# Nanobody mutations against a bacterial acyl carrier protein

The starting design was a 120-residue nanobody, modelled with its CDR loops gathered around a short loop and the neighbouring helices of a bacterial acyl carrier protein.

Target sequence: MSVQHEIRQFIIDNFLMGQDSDDLKDDSSFLEEGVIDSTGVLELVGFLEENYNIKVEDEELIPENLDSIKNICAYIKLKRSN

Starting nanobody: EVQLVESGGGLVQAGGSLRLSCAASGFTLSDANVYWYRQAPGKEREWVAAIYFFDITEYADSVKGRFTISRDNSKNTVYLQMNSLKPEDTAVYYCNVKWRPVGEPSEDYWGQGTQVTVSS

Backbone model:
Amino acid sequence: MSVQHEIRQFIIDNFLMGQDSDDLKDDSSFLEEGVIDSTGVLELVGFLEENYNIKVEDEELIPENLDSIKNICAYIKLKRSN
Amino acid sequence: EVQLVESGGGLVQAGGSLRLSCAASGFTLSDANVYWYRQAPGKEREWVAAIYFFDITEYADSVKGRFTISRDNSKNTVYLQMNSLKPEDTAVYYCNVKWRPVGEPSEDYWGQGTQVTVSS
Repeated sequence: MSVQHEIRQFIIDNFLMGQDSDDLKDDSSFLEEGVIDSTGVLELVGFLEENYNIKVEDEELIPENLDSIKNICAYIKLKRSN
Repeated sequence: EVQLVESGGGLVQAGGSLRLSCAASGFTLSDANVYWYRQAPGKEREWVAAIYFFDITEYADSVKGRFTISRDNSKNTVYLQMNSLKPEDTAVYYCNVKWRPVGEPSEDYWGQGTQVTVSS
């Protein structure tokens, strides 16, 4: 199962009540679409750390790393290759 | 060039209040994590408060319930409202931004600091 698929499924299950939508593109902004609120960001970070065995540092907790499926996939790929 | 400028420090009686400001230029604070630190004479710099990119806030135990961090994006400014000040809050207060896009070097910006003195 690809990282992209795993992230999309987590978003669907936890923030979209299990309902996938063509409107949620890989590059859709979570902030602009209102998909995730502040508590949701913490839940997302917890999932990423547990599922991919990484540590999200405070300075990495920024929209450029986390605000879309595409951004998260790029973030995970680079974090795991280190 | 990125600059952070703190202001609002001064001399205040114990029990009083001050509002510190951190104004940014060359950088947009609305997408950043912003921190307040303080350093008292003879002591190490210590973290005080943070405001994160979804406006999640955190506070050191020593200031919880007395200090409030906030952001005004229209002014590109972060504030630290300090209430019920104690002499042990006396310090130079620093604004700090830490920023690390994945695959890029970390950036760590500091202001010059503003003095807060709380008299008994």

Numbering runs sequentially along each chain and follows no antibody scheme. The binder's CDR2 laid Tyr52, Phe53, Phe54 and Ile56 on a largely hydrophobic target surface that included Leu31, Val41, Leu42 and Leu61. CDR1 met the target's backbone, while CDR3 ran from the target's acidic Glu59 and Glu60, past Ile62, to Tyr75 and Leu78.

All structures and outcomes here were computed, and none was measured. Each step mutated the best design so far, the incumbent, and was compared with it.

## Step 1: N33W

The N33W variant was expected to bind more weakly than the incumbent. The binder's Asn33, in CDR1, had hydrogen-bonded to the backbone of target Asp58 and Leu61. With tryptophan, the nanobody could not be placed reliably. A large indole probably could not fit where the small amide had reached the main chain.

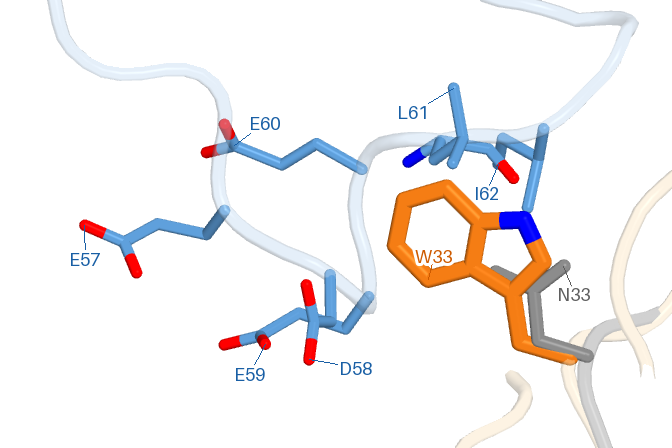
N33W laid onto the earlier pose near target Asp58 and Leu61, with the old side chain gray, the new one orange and target residues blue. Throughout, dashed lines are the polar contacts of just the one model drawn; a bond that most other predictions lack is treated as absent in the text.

## Step 2: V102R

V102R was evaluated for binding, and the prediction was unfavorable. The binder's Val102, in CDR3, had rested against target Asn65, Tyr75 and Leu78, with a backbone hydrogen bond to Asn65. The variant had no dependable pose, but a long, charged arginine seemed a poor match for this partly nonpolar patch.

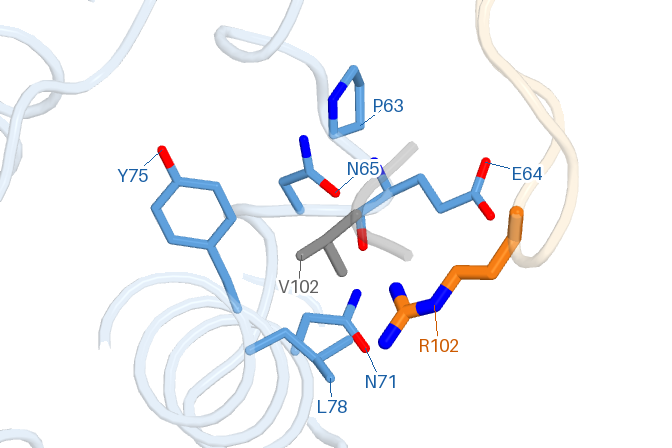
V102R superimposed on the earlier pose, with target Asn65, Tyr75 and Leu78.

## Step 3: Y35P

With Y35P, predicted affinity fell. The binder's Tyr35, at the end of CDR1, had only grazed target Asp58, so lost contact explained little. Proline removes both the ring and a backbone NH and may have disturbed the nanobody's own strand. The binding geometry was left uncertain.

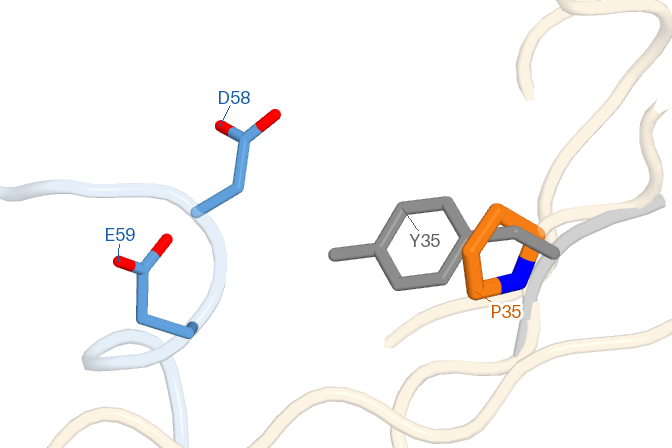
Y35P placed on the earlier pose beside target Asp58 and Glu59.

## Step 4: V102W

Set against the incumbent, V102W came out worse in predicted binding. Tryptophan kept binder position 102 hydrophobic, yet no convincing arrangement replaced valine's fit against target Tyr75 and Leu78. Together with the arginine result, this suggested limited room.

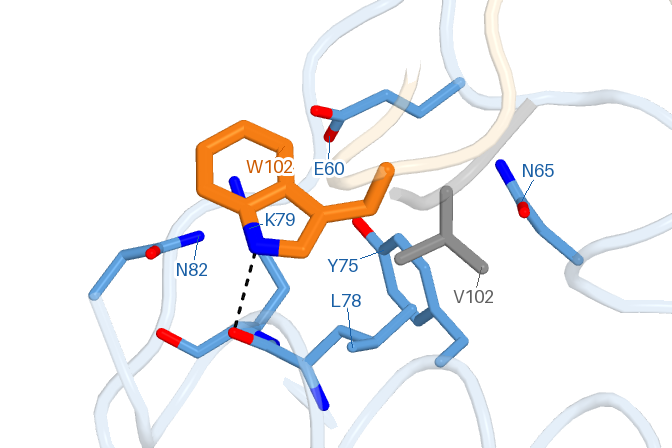
V102W with target Asn65, Tyr75, Leu78 and Lys79.

## Step 5: Y35D and Y52N

The variant combining Y35D and Y52N was expected to bind less tightly. The binder's Tyr52 had lain against target Asp58 and Leu61, with Tyr35 just reaching Asp58. The new complex was too uncertain to read. Aspartate could have repelled Asp58, and asparagine offered Leu61 little nonpolar surface, but the two effects could not be separated.

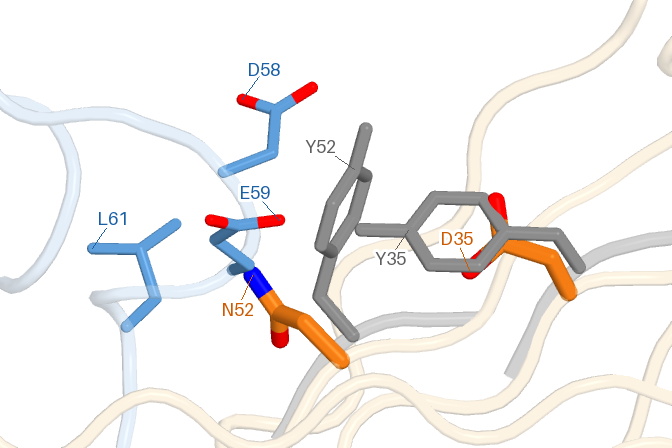
Y35D and Y52N near target Asp58, Glu59 and Leu61.

## Step 6: Y52L

The computed verdict on Y52L was unfavorable. Leucine took the place of the binder ring that had covered target Asp58 and Leu61, and no trustworthy pose emerged. Hydrophobicity alone was apparently insufficient, perhaps because the site suited a flat side chain with a polar edge.

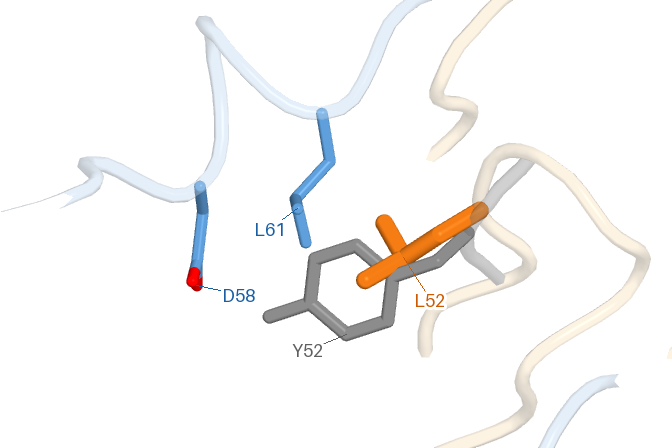
Y52L beside target Asp58 and Leu61.

## Step 7: F54N

Predicted affinity dropped with F54N. The binder's Phe54, in CDR2, had nestled against target Leu31, Ser38 and Val41. The variant's placement was unresolved, but a small polar amide would presumably have left that mostly nonpolar surface poorly covered.

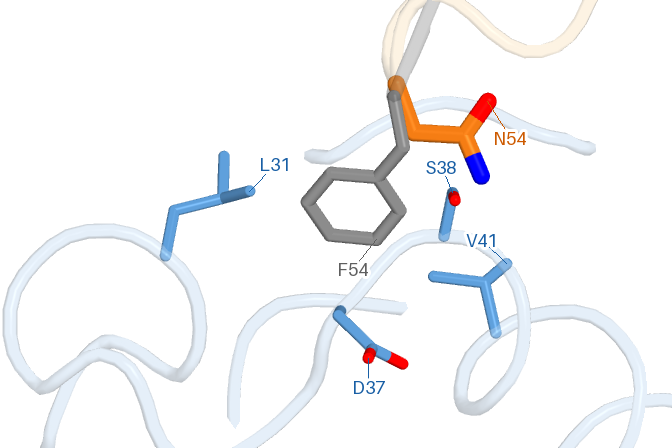
F54N overlaid on the earlier pose, with target Leu31, Ser38 and Val41.

## Step 8: Y52H

Y52H was about equivalent to the incumbent in predicted binding. The binder's His52 kept tyrosine's contact with target Leu61 and hydrogen-bonded to Asp58, while binder Tyr35 now packed against Asp58 and hydrogen-bonded to it too. This fitted a preference for a flat, polar ring, although the added bonds brought no clear gain. Tyr52 was retained.

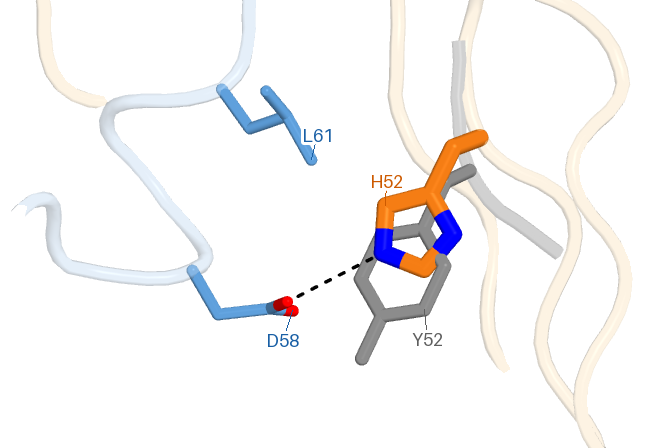
Y52H with target Asp58 and Leu61.

## Step 9: Y35K and Y52W

Weaker binding was expected of the variant carrying Y35K and Y52W. Both binder tyrosines had bordered target Asp58, and their replacements gave no reliable model. Lysine might have complemented the acid, while tryptophan might have crowded target Leu61, but neither mutation was tested alone.

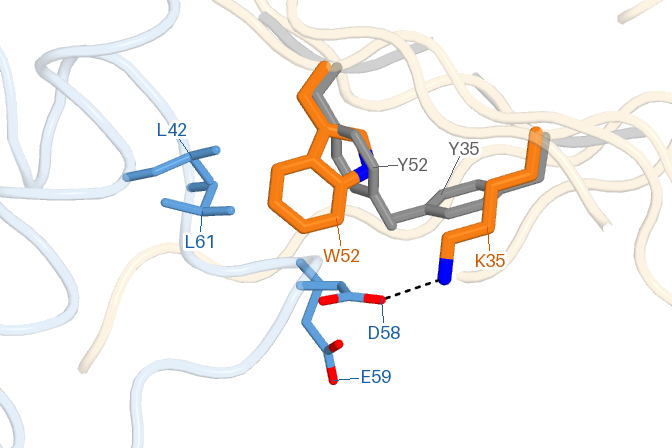
Y35K and Y52W near target Leu42, Asp58, Glu59 and Leu61.

## Step 10: P101V

For P101V, the computed call was favorable, and the variant became the incumbent. The binder's Pro101, in CDR3, had touched target Ile62 and Glu64, whereas valine touched only Glu64. Elsewhere, binder Val102 reached target Lys79, binder Phe54 traded target Leu31 for Leu42, and binder Glu104 no longer sat close to the like-charged target Glu64. Removing proline's constraint may have let the loop settle with less repulsion.

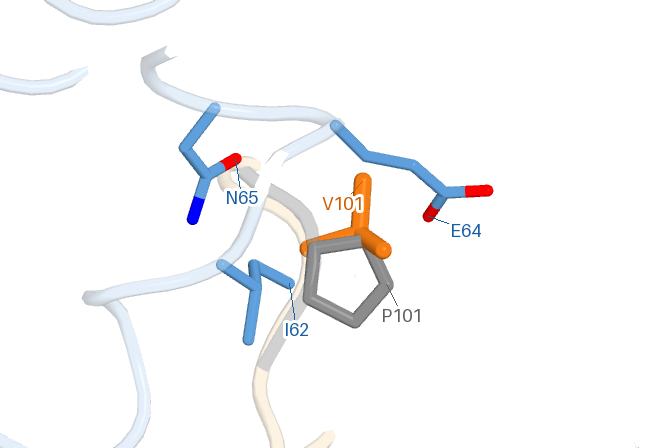
P101V with target Ile62, Glu64 and Asn65.

## Step 11: N33Y

With N33Y, predicted affinity fell sharply. Tyrosine replaced the binder amide that bonded to the backbone of target Asp58 and Leu61, and the model found no settled pose. As with tryptophan, the ring was probably too large for so close an approach.

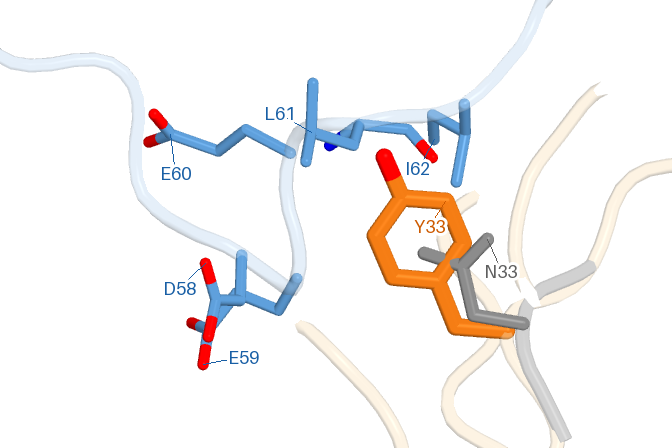
N33Y laid onto the earlier pose near target Asp58 and Leu61.

## Step 12: Y35I

Y35I ranked below the incumbent in predicted binding. The binder's Ile35 made no steady contact where tyrosine had brushed target Asp58. Binder Phe54 shifted from target Leu42 toward Phe30, Leu31 and Asp37, and binder Ser106 lost a hydrogen bond to target Glu59. These distant changes suggested that Tyr35 helped position the binding loops.

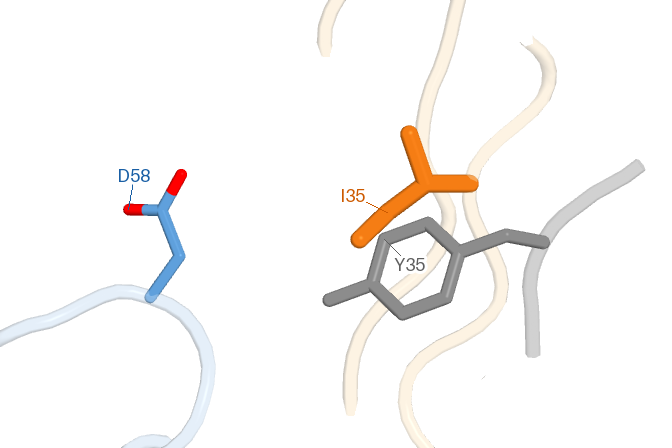
Y35I beside target Asp58.

## Step 13: D31K

The D31K variant was expected to bind more tightly and was carried forward. At binder position 31, in CDR1, aspartate and lysine alike only skimmed target Ile62 and Pro63, so contacts did not explain the gain. Reversing the charge may have improved longer-range attraction to this acidic target.

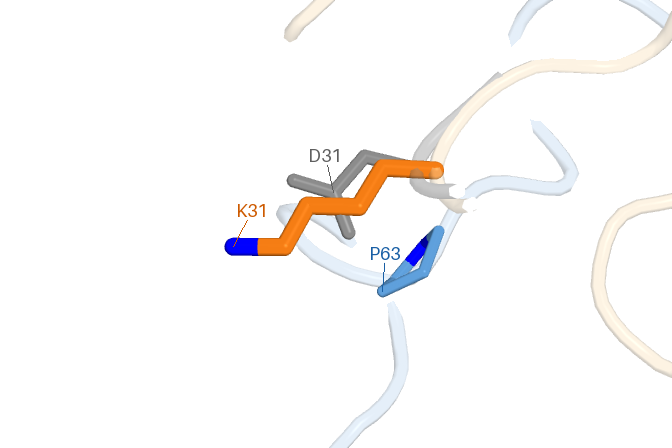
D31K near target Pro63.

## Step 14: F53V

F53V received an unfavorable prediction. In the incumbent, the binder's Phe53 spanned target Leu31, Leu61, Ile62 and Pro63. Valine reached only Ile62 and Pro63, and the neighbouring binder Tyr52 also lost Leu61. The shorter side chain seemed to leave this hydrophobic hollow underfilled.

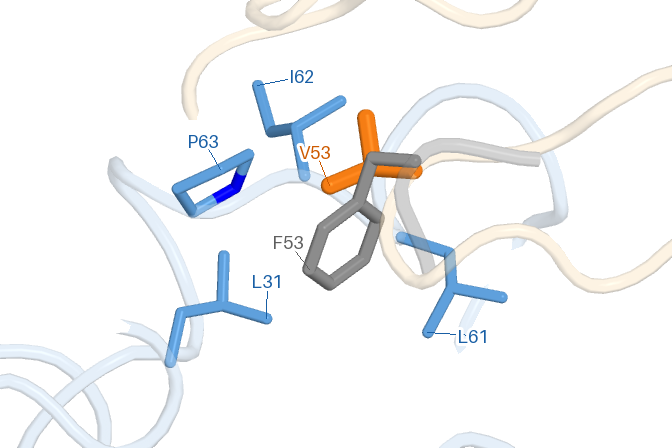
F53V with target Leu31, Leu61, Ile62 and Pro63.

## Step 15: R100V

Computed affinity fell steeply with R100V. At this CDR3 position, valine preserved the backbone hydrogen bonds to target Glu59 and Asn65 and still packed against Glu59 and Glu60. However, the binder lost Arg100's salt bridge to Glu60 and Ser106's hydrogen bond to Glu59. Arginine's pairing with the acidic patch apparently outweighed any repulsion from the nearby target Lys79.

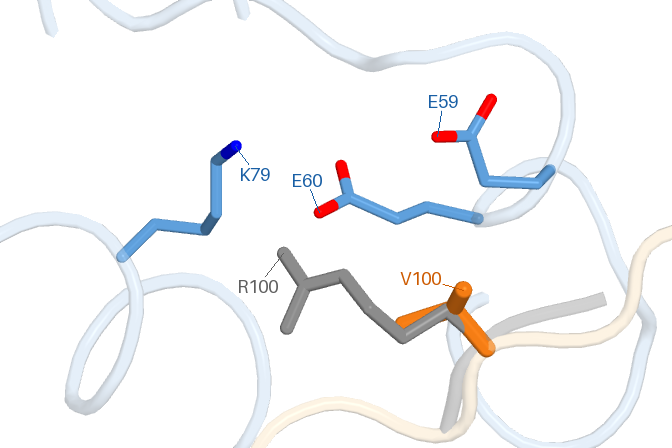
R100V with target Glu59, Glu60 and Lys79.

## Step 16: V102D

V102D came out far worse than the incumbent in predicted binding. The binder's Val102 had been lodged against target Asn65, Tyr75, Leu78 and Lys79, and the aspartate variant could not be docked with confidence. Aspartate is close to valine in size, so the likely cost was placing a charge against nonpolar surface, even with Lys79 nearby.

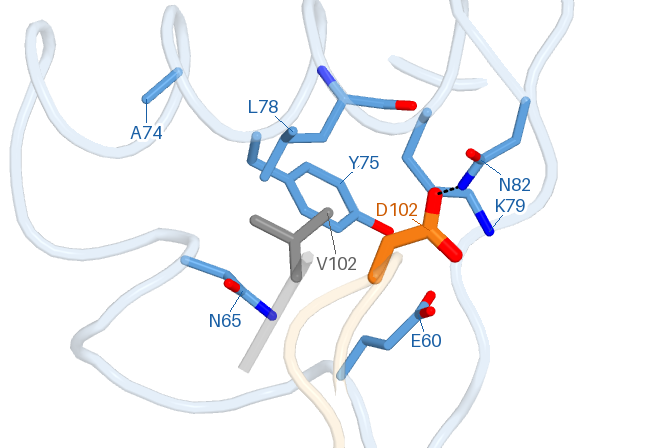
V102D with target Asn65, Tyr75, Leu78 and Lys79.

## Step 17: S106K

The S106K variant was expected to bind about as tightly as the incumbent. The binder's Ser106, in CDR3, had hydrogen-bonded to target Glu59, while lysine lay against that residue without forming a salt bridge. The exchange appeared roughly even, and serine stayed.

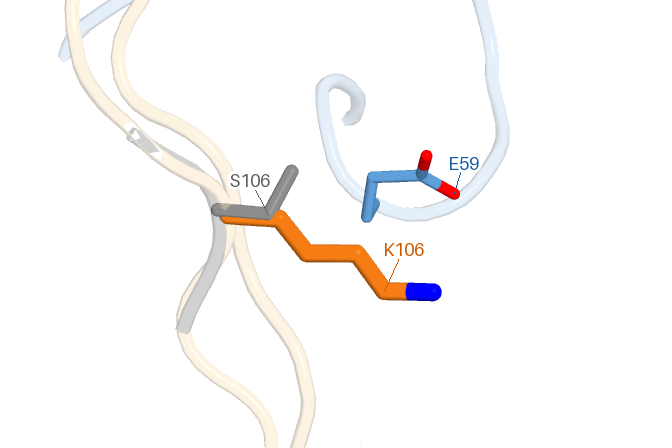
S106K beside target Glu59.

## Step 18: A32Y and F53W

A32Y and F53W were evaluated together, and the prediction was favorable, so both were kept. In the binder's CDR1, Ala32 had made no lasting contact, but Tyr32 hydrogen-bonded to target Glu64. Binder Trp53 retained phenylalanine's contacts with target Leu31, Leu61, Ile62 and Pro63, extended to Asp67, and hydrogen-bonded to the Leu61 backbone, as an indole NH allows. Either mutation, or both, could have supplied the gain.

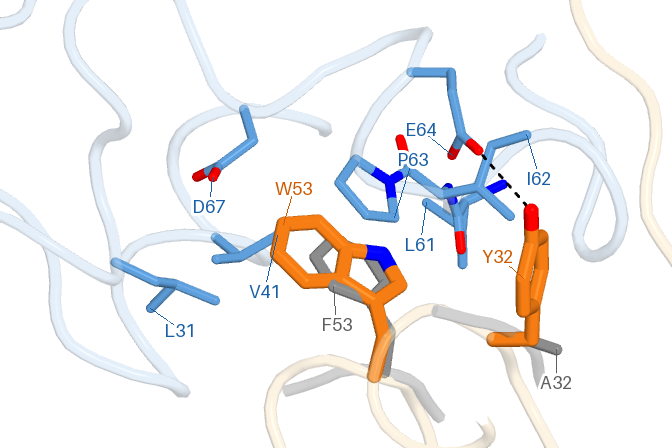
A32Y and F53W with target Leu31, Leu61, Ile62, Pro63, Glu64 and Asp67.

## The resulting design

The best design carried D31K, A32Y, F53W and P101V. It was predicted to bind far better than the starting nanobody, although its modelled interface was only moderately confident.

Final nanobody: EVQLVESGGGLVQAGGSLRLSCAASGFTLSKYNVYWYRQAPGKEREWVAAIYWFDITEYADSVKGRFTISRDNSKNTVYLQMNSLKPEDTAVYYCNVKWRVVGEPSEDYWGQGTQVTVSS

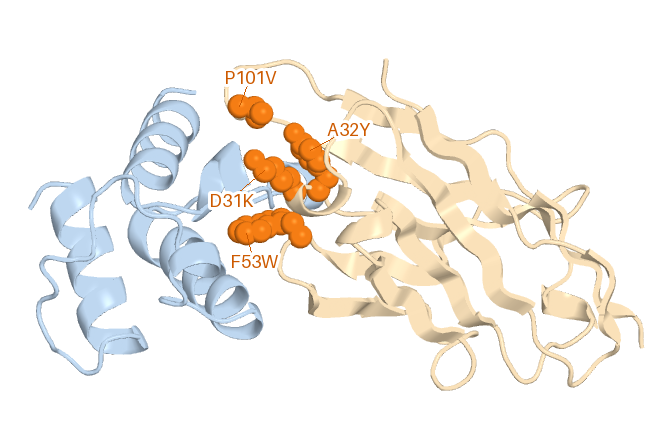
The final complex, with the target pale blue, the binder pale orange and side chains that differ from the start as orange spheres.

## What this target wants from a binder

The predictions favored aromatic cover for the target's hydrophobic surface: a large ring at binder position 53 over Leu31 and the Leu61 to Pro63 stretch, and phenylalanine at 54 near Val41 and Leu42. Binder position 52 suited tyrosine or histidine. Closer quarters called for compact binder residues, with Asn33 bonding to the target backbone and Val102 against target Tyr75 and Leu78.

Around this core, the predictions favored binder Arg100 facing target Glu59 and Glu60, lysine over aspartate at binder position 31, and valine over proline at 101. Binder Tyr32 offered a hydrogen bond to target Glu64, though its own contribution was not isolated. Positive charge did not help everywhere, as lysine at binder position 106 showed.

The binder changes to avoid, by these predictions, were bulky rings at 33, bulk or charge at 102, valine at 53, asparagine at 54, loss of Arg100, and replacement of Tyr35, which seemed to matter despite its slight contact with the target.